# Substitutions in a nanobody against a Bacteroidota nuclease domain

The target is a Phage-Barnase-EndoU-ColicinE5/D-RelE like nuclease 2 domain-containing protein from Bacteroidota.

Target sequence: MNTTKSITGKTIRLTDERWLLMVEGHPEMAGHLHDVLLTVAAPDIVLQGSADELLAATYNRADKLLVVVYKETECDGFILTAYFTKRIDKILKRKIVWQK

Starting nanobody, numbered sequentially along the chain: QVQLVESGGGPVEAGGSLRLSCAASGRTSKIVDMAWFRQAPGKEREFLSVLYLDEDYTSIADSVKGRFTMSRDPAKITVYLQMNGLKPEDTAVYYCAAATKPSGSFGDYPDDFYDWGQGTQVTVSS

Backbone model:
């Protein structure tokens, strides 16, 4: 079990089994667990997802955005998935929820 | 590979209730999420509900919130969709799906992330 805190102070969980399945689906995520947790805790920007989920994002050295998709419940939350993208303009079209 | 078998569909009068079941078998240890969708004739597949298995947490689409409830059998990989207050517009084929790769949004499906059941018909008469 891995945890971090969102910008609203909620504990956000990532189970070991979900992390392994994330890496299987997004092999580029291997070795980036700490970066994923840190992106939720200290994002550059948080955007609204297509439903009730949130997208925490940070810029990475390779001119890519690390996007971590997570959901908040009433008291806590959990990470759904994460990926790197160069399509920063497409992500930034979403409604901004919070920005550094 | 995950095999999914839906059951519990059929004809029902408007205002009635049905309980759908979906039993998963095969490589169930790789299942991350389980979901219900429906597809009415000539319409696109509509997301209804998801269960995040590792969090034991359900989310329900706004269109059916208050009428539909998703649950699971804690002893096995079986999920249920309780449908109350059924209306003729709920007539559709109802599909169970299992995700073996985490997806970021239920509106943004790559279909290859899901294994699908064959579906069960629900027909609501007026």
């Amino acid at each position: 079990m891995n945890t971090t805190k969102s910008i609203t102070g909620k504990t956000i969980r990532l189970t070991d089994e979900r992390w392994l399945l994330m890496v299987e689906g997004h092999p580029e995520m291997a070795g980036h667990l700490h970066d994923v947790l840190l992106t939720v805790a200290a994002p550059d920007i948080v955007l609204q997802g297509s439903a009730d989920e949130l997208l925490a994002a940070t810029y990475n050295r390779a001119d890519k955005l690390l996007v971590v998709v997570y959901k908040e419940t009433e008291c806590d939350g959990f990470i759904l998935t994460a990926y790197f993208t160069k399509r920063i303009d497409k992500i930034l079209k979403r409604k901004i929820v919070w920005q550094k | 590979q995950v095999q999914l078998v839906e059951s519990g569909g059929g004809p029902v009068e408007a205002g009635g209730s049905l309980r759908l079941s979906c039993a998963a078998s095969g490589r169930t240890s790789k299942i991350v999420d389980m979901a219900w969708f429906r597809q009415a004739p000539g319409k696109e597949r509509e997301f209804l509900s998801v269960l995040y298995l590792d969090e034991d947490y359900t989310s329900i689409a706004d269109s059916v919130k208050g009428r539909f409830t998703m649950s699971r059998d804690p002893a096995k990989i079986t999920v249920y969709l309780q449908m109350n207050g059924l209306k003729p517009e709920d007539t559709a084929v109802y599909y169970c799906a299992a995700a073996t790769k985490p997806s970021g949004s239920f509106g943004d499906y790559p279909d290859d992330f899901y294994d699908w059941g064959q579906g069960t018909q629900v027909t609501v008469s007026s």

All structures and binding effects here are computed, not measured.

1. Introduced together into the starting binder, E55D, T100L and S103L are a predicted setback. In CDR2, E55 forms a salt bridge with target R13 and lies against target F78, while T100 and S103 in CDR3 only graze the surface. Aspartate keeps the charge with less reach, and the leucines add bulk, but the variant has no reliable pose to show which matters.

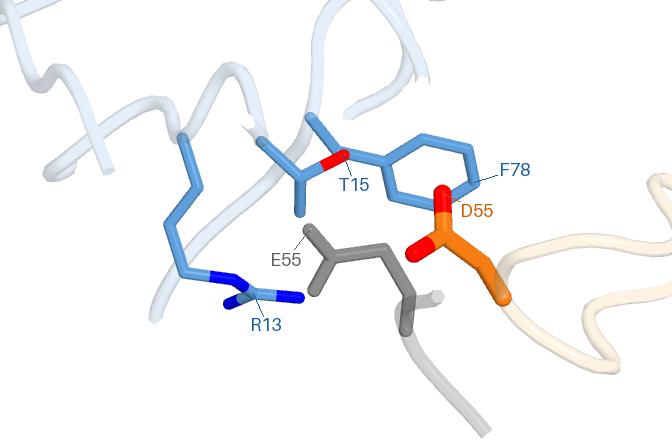
E55D with target R13, T15 and F78; in the close-ups, old side chains are gray, new ones orange and target residues blue. Each close-up shows one of several predicted models, with close polar atoms joined by dashes; a bond that most other predictions lack is treated as absent in the text.

2. Predicted affinity for the D33Y, E55P, G104S variant falls sharply. It gives up the salt bridges from D33 in CDR1 to target R18 and from E55 to target R13. Proline and the loss of glycine may also restrict the loops, though no dependable complex emerges to check this.

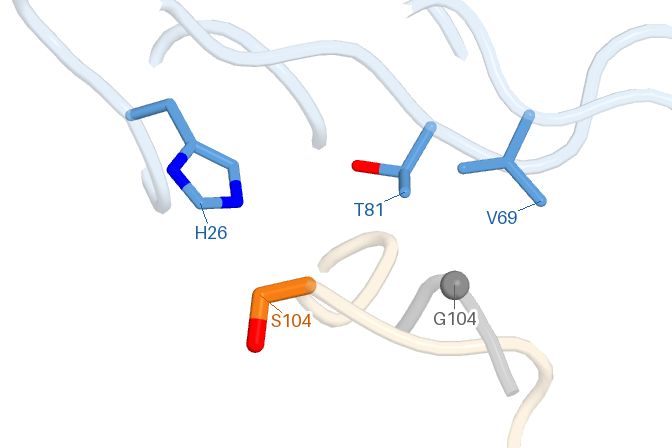
G104S near target H26, V69 and T81, with the variant laid onto the earlier design's pose.

3. With Y57F and S105A in place, the binder is predicted to underperform the incumbent. Y57 in CDR2 rests on target K71, T73 and F78, and S105 in CDR3 hydrogen-bonds to target E53. Each substitution removes a hydroxyl. Only the serine's has an identified partner, but the docking is too uncertain to assign blame.

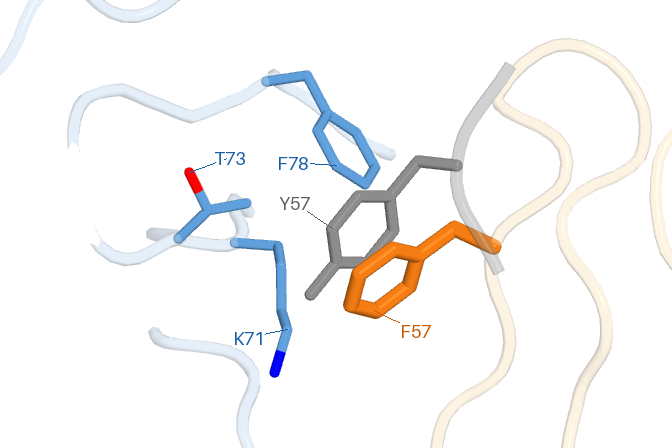
Y57F with target K71, T73 and F78.

4. For E55F alone, the prediction is essentially no change. The salt bridge to target R13 gives way to a ring packed against target R13, T15, R18 and F78, and binder D108 loses its hydrogen bond to target S50. Broader packing seems to make up for the losses, so position 55 need not be acidic. The starting design remains the incumbent.

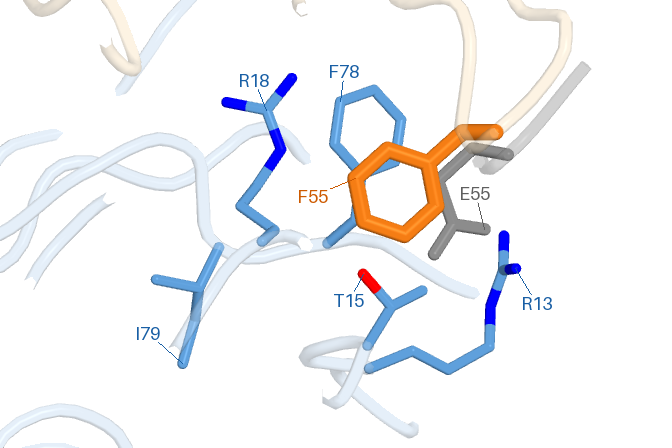
E55F with target R13, T15, R18, F78 and I79.

5. Together, Y52L, Y57H and D108S are a computed setback. Y52 in CDR2 covers target F78 and L80, a hydrophobic strand surface, with Y57 alongside. D108 in CDR3 hydrogen-bonds to target S50 and pairs with target R94. Smaller side chains could weaken both regions, but the model cannot place this variant with confidence.

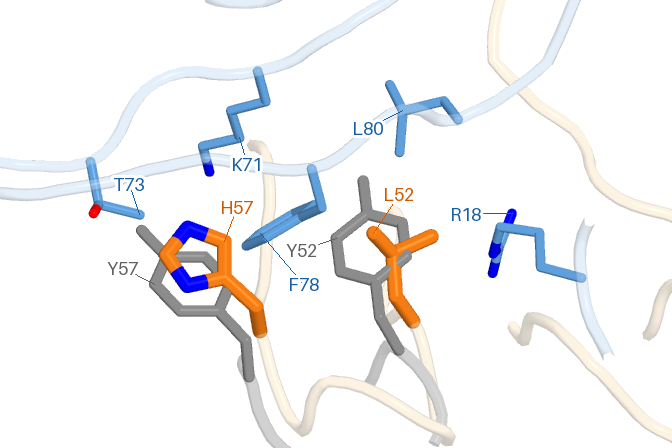
Y57H and Y52L with target R18, K71, T73, F78 and L80.

6. Predicted affinity for the D33Q, S59E variant stays about the same, and neither substitution is kept. Q33 holds target R18 by a hydrogen bond in place of the salt bridge. In CDR2, E59 gains a salt bridge to target K71 but brings its charge close to target D52. The gains and costs plausibly cancel.

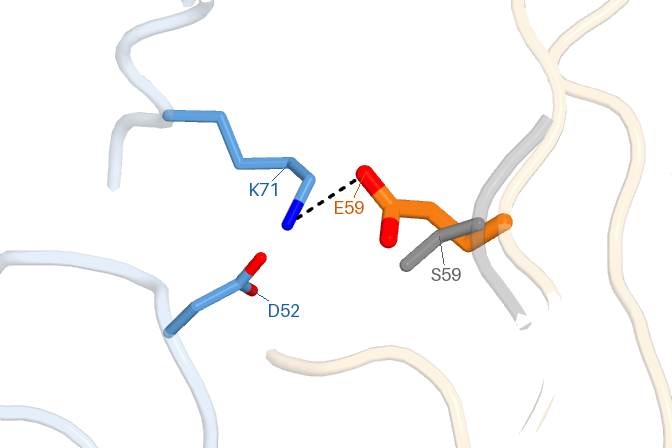
S59E with target D52 and K71.

7. With D33S, S59I and S105R in place, the binder is expected to fall far short of the incumbent. Serine has neither the charge of D33 nor the reach of glutamine for engaging target R18. Arginine might pair with target E53, but is much bulkier than the serine that bonded there. Lacking a trustworthy pose, these remain guesses.

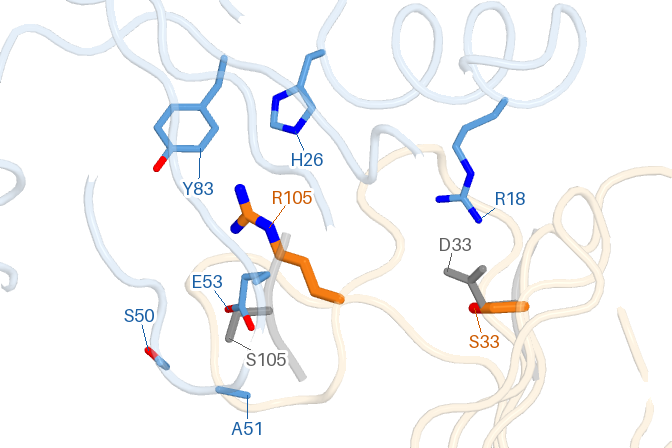
S105R and D33S near target R18, H26, S50, A51, E53 and Y83, with the variant laid onto the earlier design's pose.

8. For Y52L with P102Y, the prediction is reduced binding. P102 in CDR3 sits against target L21, M22 and T81, where a tyrosine would add bulk and relax the backbone constraint. As in variant 5, the ring over target F78 and L80 also goes. The binding mode is unresolved, and either change could be responsible.

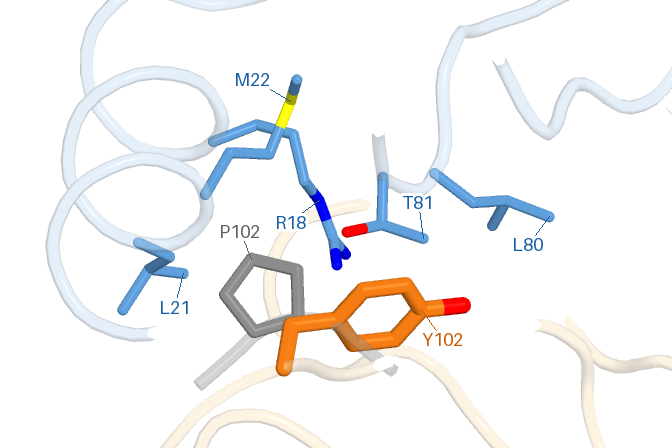
P102Y with target R18, L21, M22, L80 and T81.

9. Introduced into CDR3, S103K and G107Y are a predicted improvement. G107 has no steady contact, whereas Y107 lies against S50, A51 and E53 in a target loop. K103 only brushes target G25 and H26, much as the serine brushed L80 and T81. The added tyrosine surface is the likelier explanation, although it is not tested alone. Both substitutions enter the new incumbent.

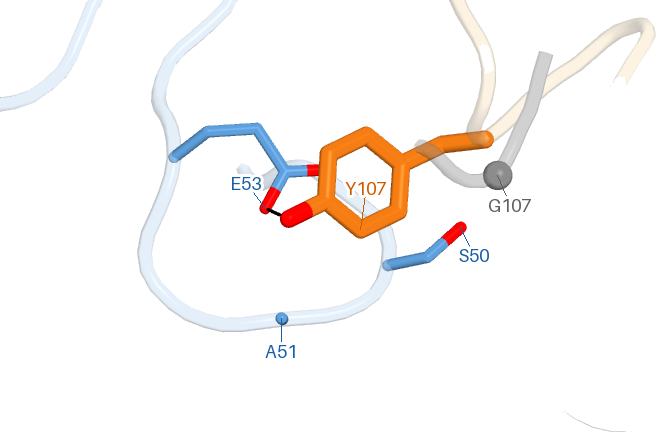
G107Y with target S50, A51 and E53, with the old binder laid onto the new pose.

10. Predicted affinity for the D54E, Y109F variant goes down. D54 in CDR2 hydrogen-bonds to target T15 and pairs with target R18. The longer glutamate ends up beside the like-charged target E17, while binder E55 leaves target R13 for T15 and R18. In CDR3, F109 loses the tyrosine's hydrogen bond and packing with target R87. Both conservative changes thus sacrifice specific contacts.

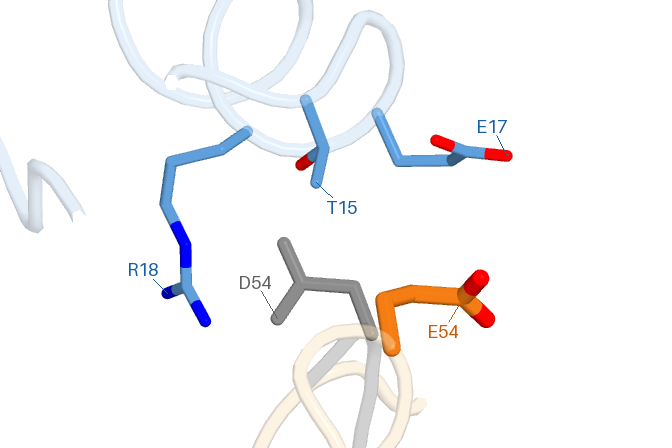
D54E with target T15, E17 and R18.

11. With E55D and Y107F in place, the binder is predicted to do much worse than the incumbent. The acid that reaches target R13 is shortened, and the ring on target S50, A51 and E53 loses its hydroxyl. As with the earlier variant carrying E55D, no convincing complex forms, which casts suspicion on the aspartate without isolating it.

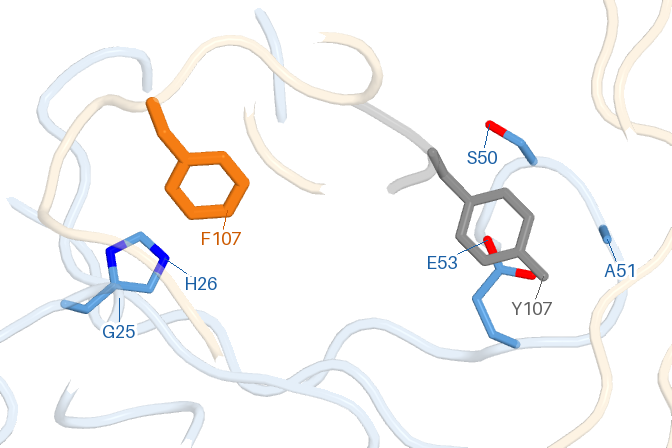
Y107F near target G25, H26, S50, A51 and E53, with the variant laid onto the earlier design's pose.

12. For Y57D, Y107F and Y109W together, the prediction is little change, so the incumbent stays. D57 forms a salt bridge with target K71 and still touches target F78, and the backbone of binder T58 gains a hydrogen bond to that lysine. These gains may offset the losses in CDR3, where F107 just skims target S50 and W109 lets go of target R87.

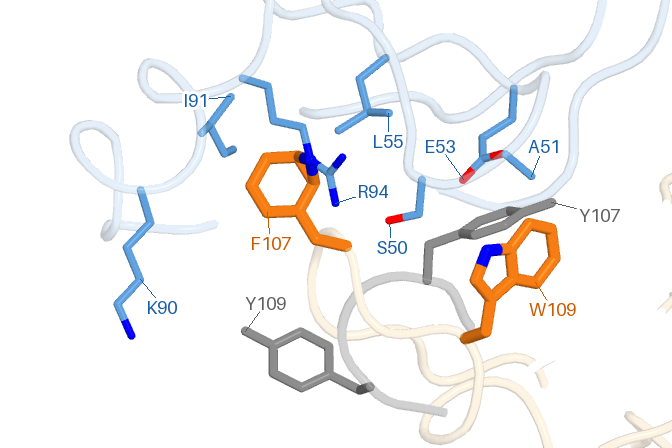
Y107F and Y109W with target S50, A51, E53, L55, K90, I91 and R94.

13. Introduced together, E55R and D108Y are a large predicted setback. E55 pairs with target R13 and D108 with target R94. Both salt bridges are forfeited, and R55 would bring positive charge toward target R13 and R18. Repulsion is a reasonable inference, though the modelled placement is too doubtful to confirm it.

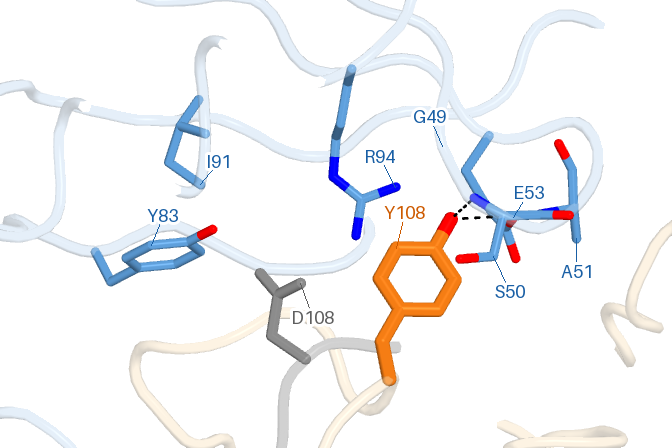
D108Y with target G49, S50, A51, E53, Y83, I91 and R94.

14. Predicted affinity for the F106P variant goes up, and it becomes the incumbent. This CDR3 position makes only glancing contact, with target L80 before and T81 after. Binder V32 gains packing on target R18, while Y107 loses contact with target S50. The contacts hardly explain the gain; proline may steady the loop in a useful conformation.

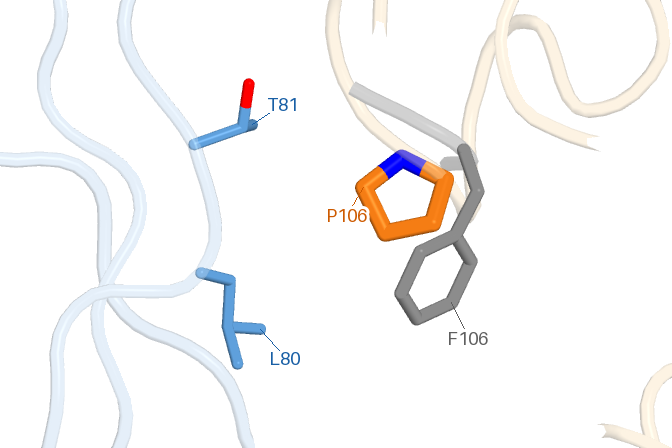
F106P with target L80 and T81.

15. With D54N, Y57R and P102R in place, the binder is expected to underperform the incumbent by a wide margin. N54 loses the bonds to target T15 and R18. R57 finds a salt bridge with target D76 but approaches target R13, and R102 sits near target R18 despite gaining a backbone hydrogen bond to target H26. Shifting so much charge toward positive beside these arginines probably outweighs the new bonds.

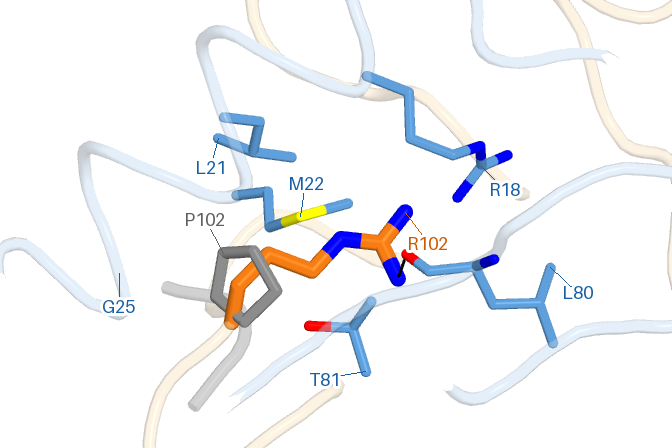
P102R with target R18, L21, M22, G25, L80 and T81.

16. For K30R, E55F and Y57S together, the prediction is enhanced binding, and all are kept. In CDR1, R30 preserves the salt bridge to target E24. F55 gives up target R13 and packs against target T15, R18, F78 and L80, while S57 hydrogen-bonds to target K71 and still touches F78. The pose shifts: binder Y52 leaves target F78 and bonds to target E53, framework F47 meets target S50, and D54 releases target T15. Since E55F alone was neutral in the starting design, its value may depend on the smaller neighbor at 57 or the altered CDR3.

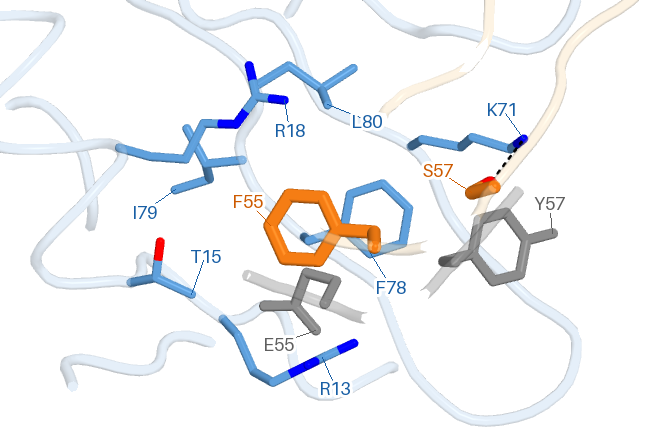
E55F and Y57S with target R13, T15, R18, K71, F78, I79 and L80.

Variant 16 is the best design overall, carrying K30R, E55F, Y57S, S103K, F106P and G107Y. Its interface is confidently modelled, and it is predicted to bind far better than the starting nanobody.

Final sequence: QVQLVESGGGPVEAGGSLRLSCAASGRTSRIVDMAWFRQAPGKEREFLSVLYLDFDSTSIADSVKGRFTMSRDPAKITVYLQMNGLKPEDTAVYYCAAATKPKGSPYDYPDDFYDWGQGTQVTVSS

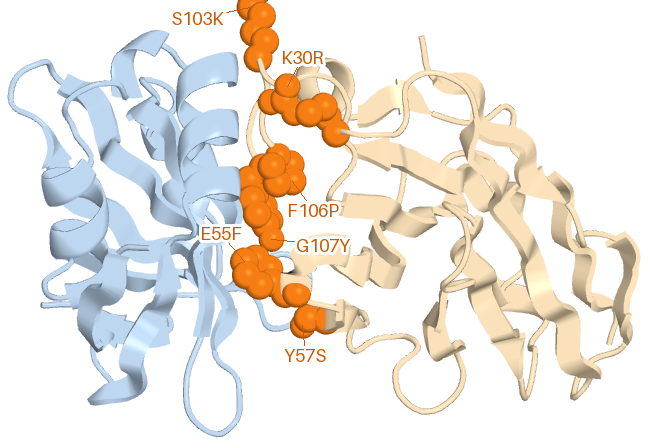
The whole final complex, with the target pale blue, the binder pale orange and side chains that differ from the start as orange spheres.

Against the target's helical face, the predictions favor a basic residue at binder position 30 for target E24, a hydrophobic V32 against target R18 and L21, and aspartates at 33 and 54 for R18. Over the strands, they favor aromatic rings at binder 52 and 55 to cover target L80 and F78, with small polar residues at 57 and 59 to engage target K71.

In CDR3, the favored residues are prolines at 102 and 106 and a tyrosine at 107, which in the final model lies against target G49, S50, L55, V69 and R94 and hydrogen-bonds to the S50 backbone. An acid at 108 now pairs with target R87 and hydrogen-bonds to target T85, while Y109 packs against R87.

The predictions disfavor added positive charge near target R13 and R18, a longer acid at binder 54 beside target E17, aspartate or proline at 55, and loss of Y52 or D108. These cautions all come from combined substitutions, so they are less secure than the isolated gain from F106P.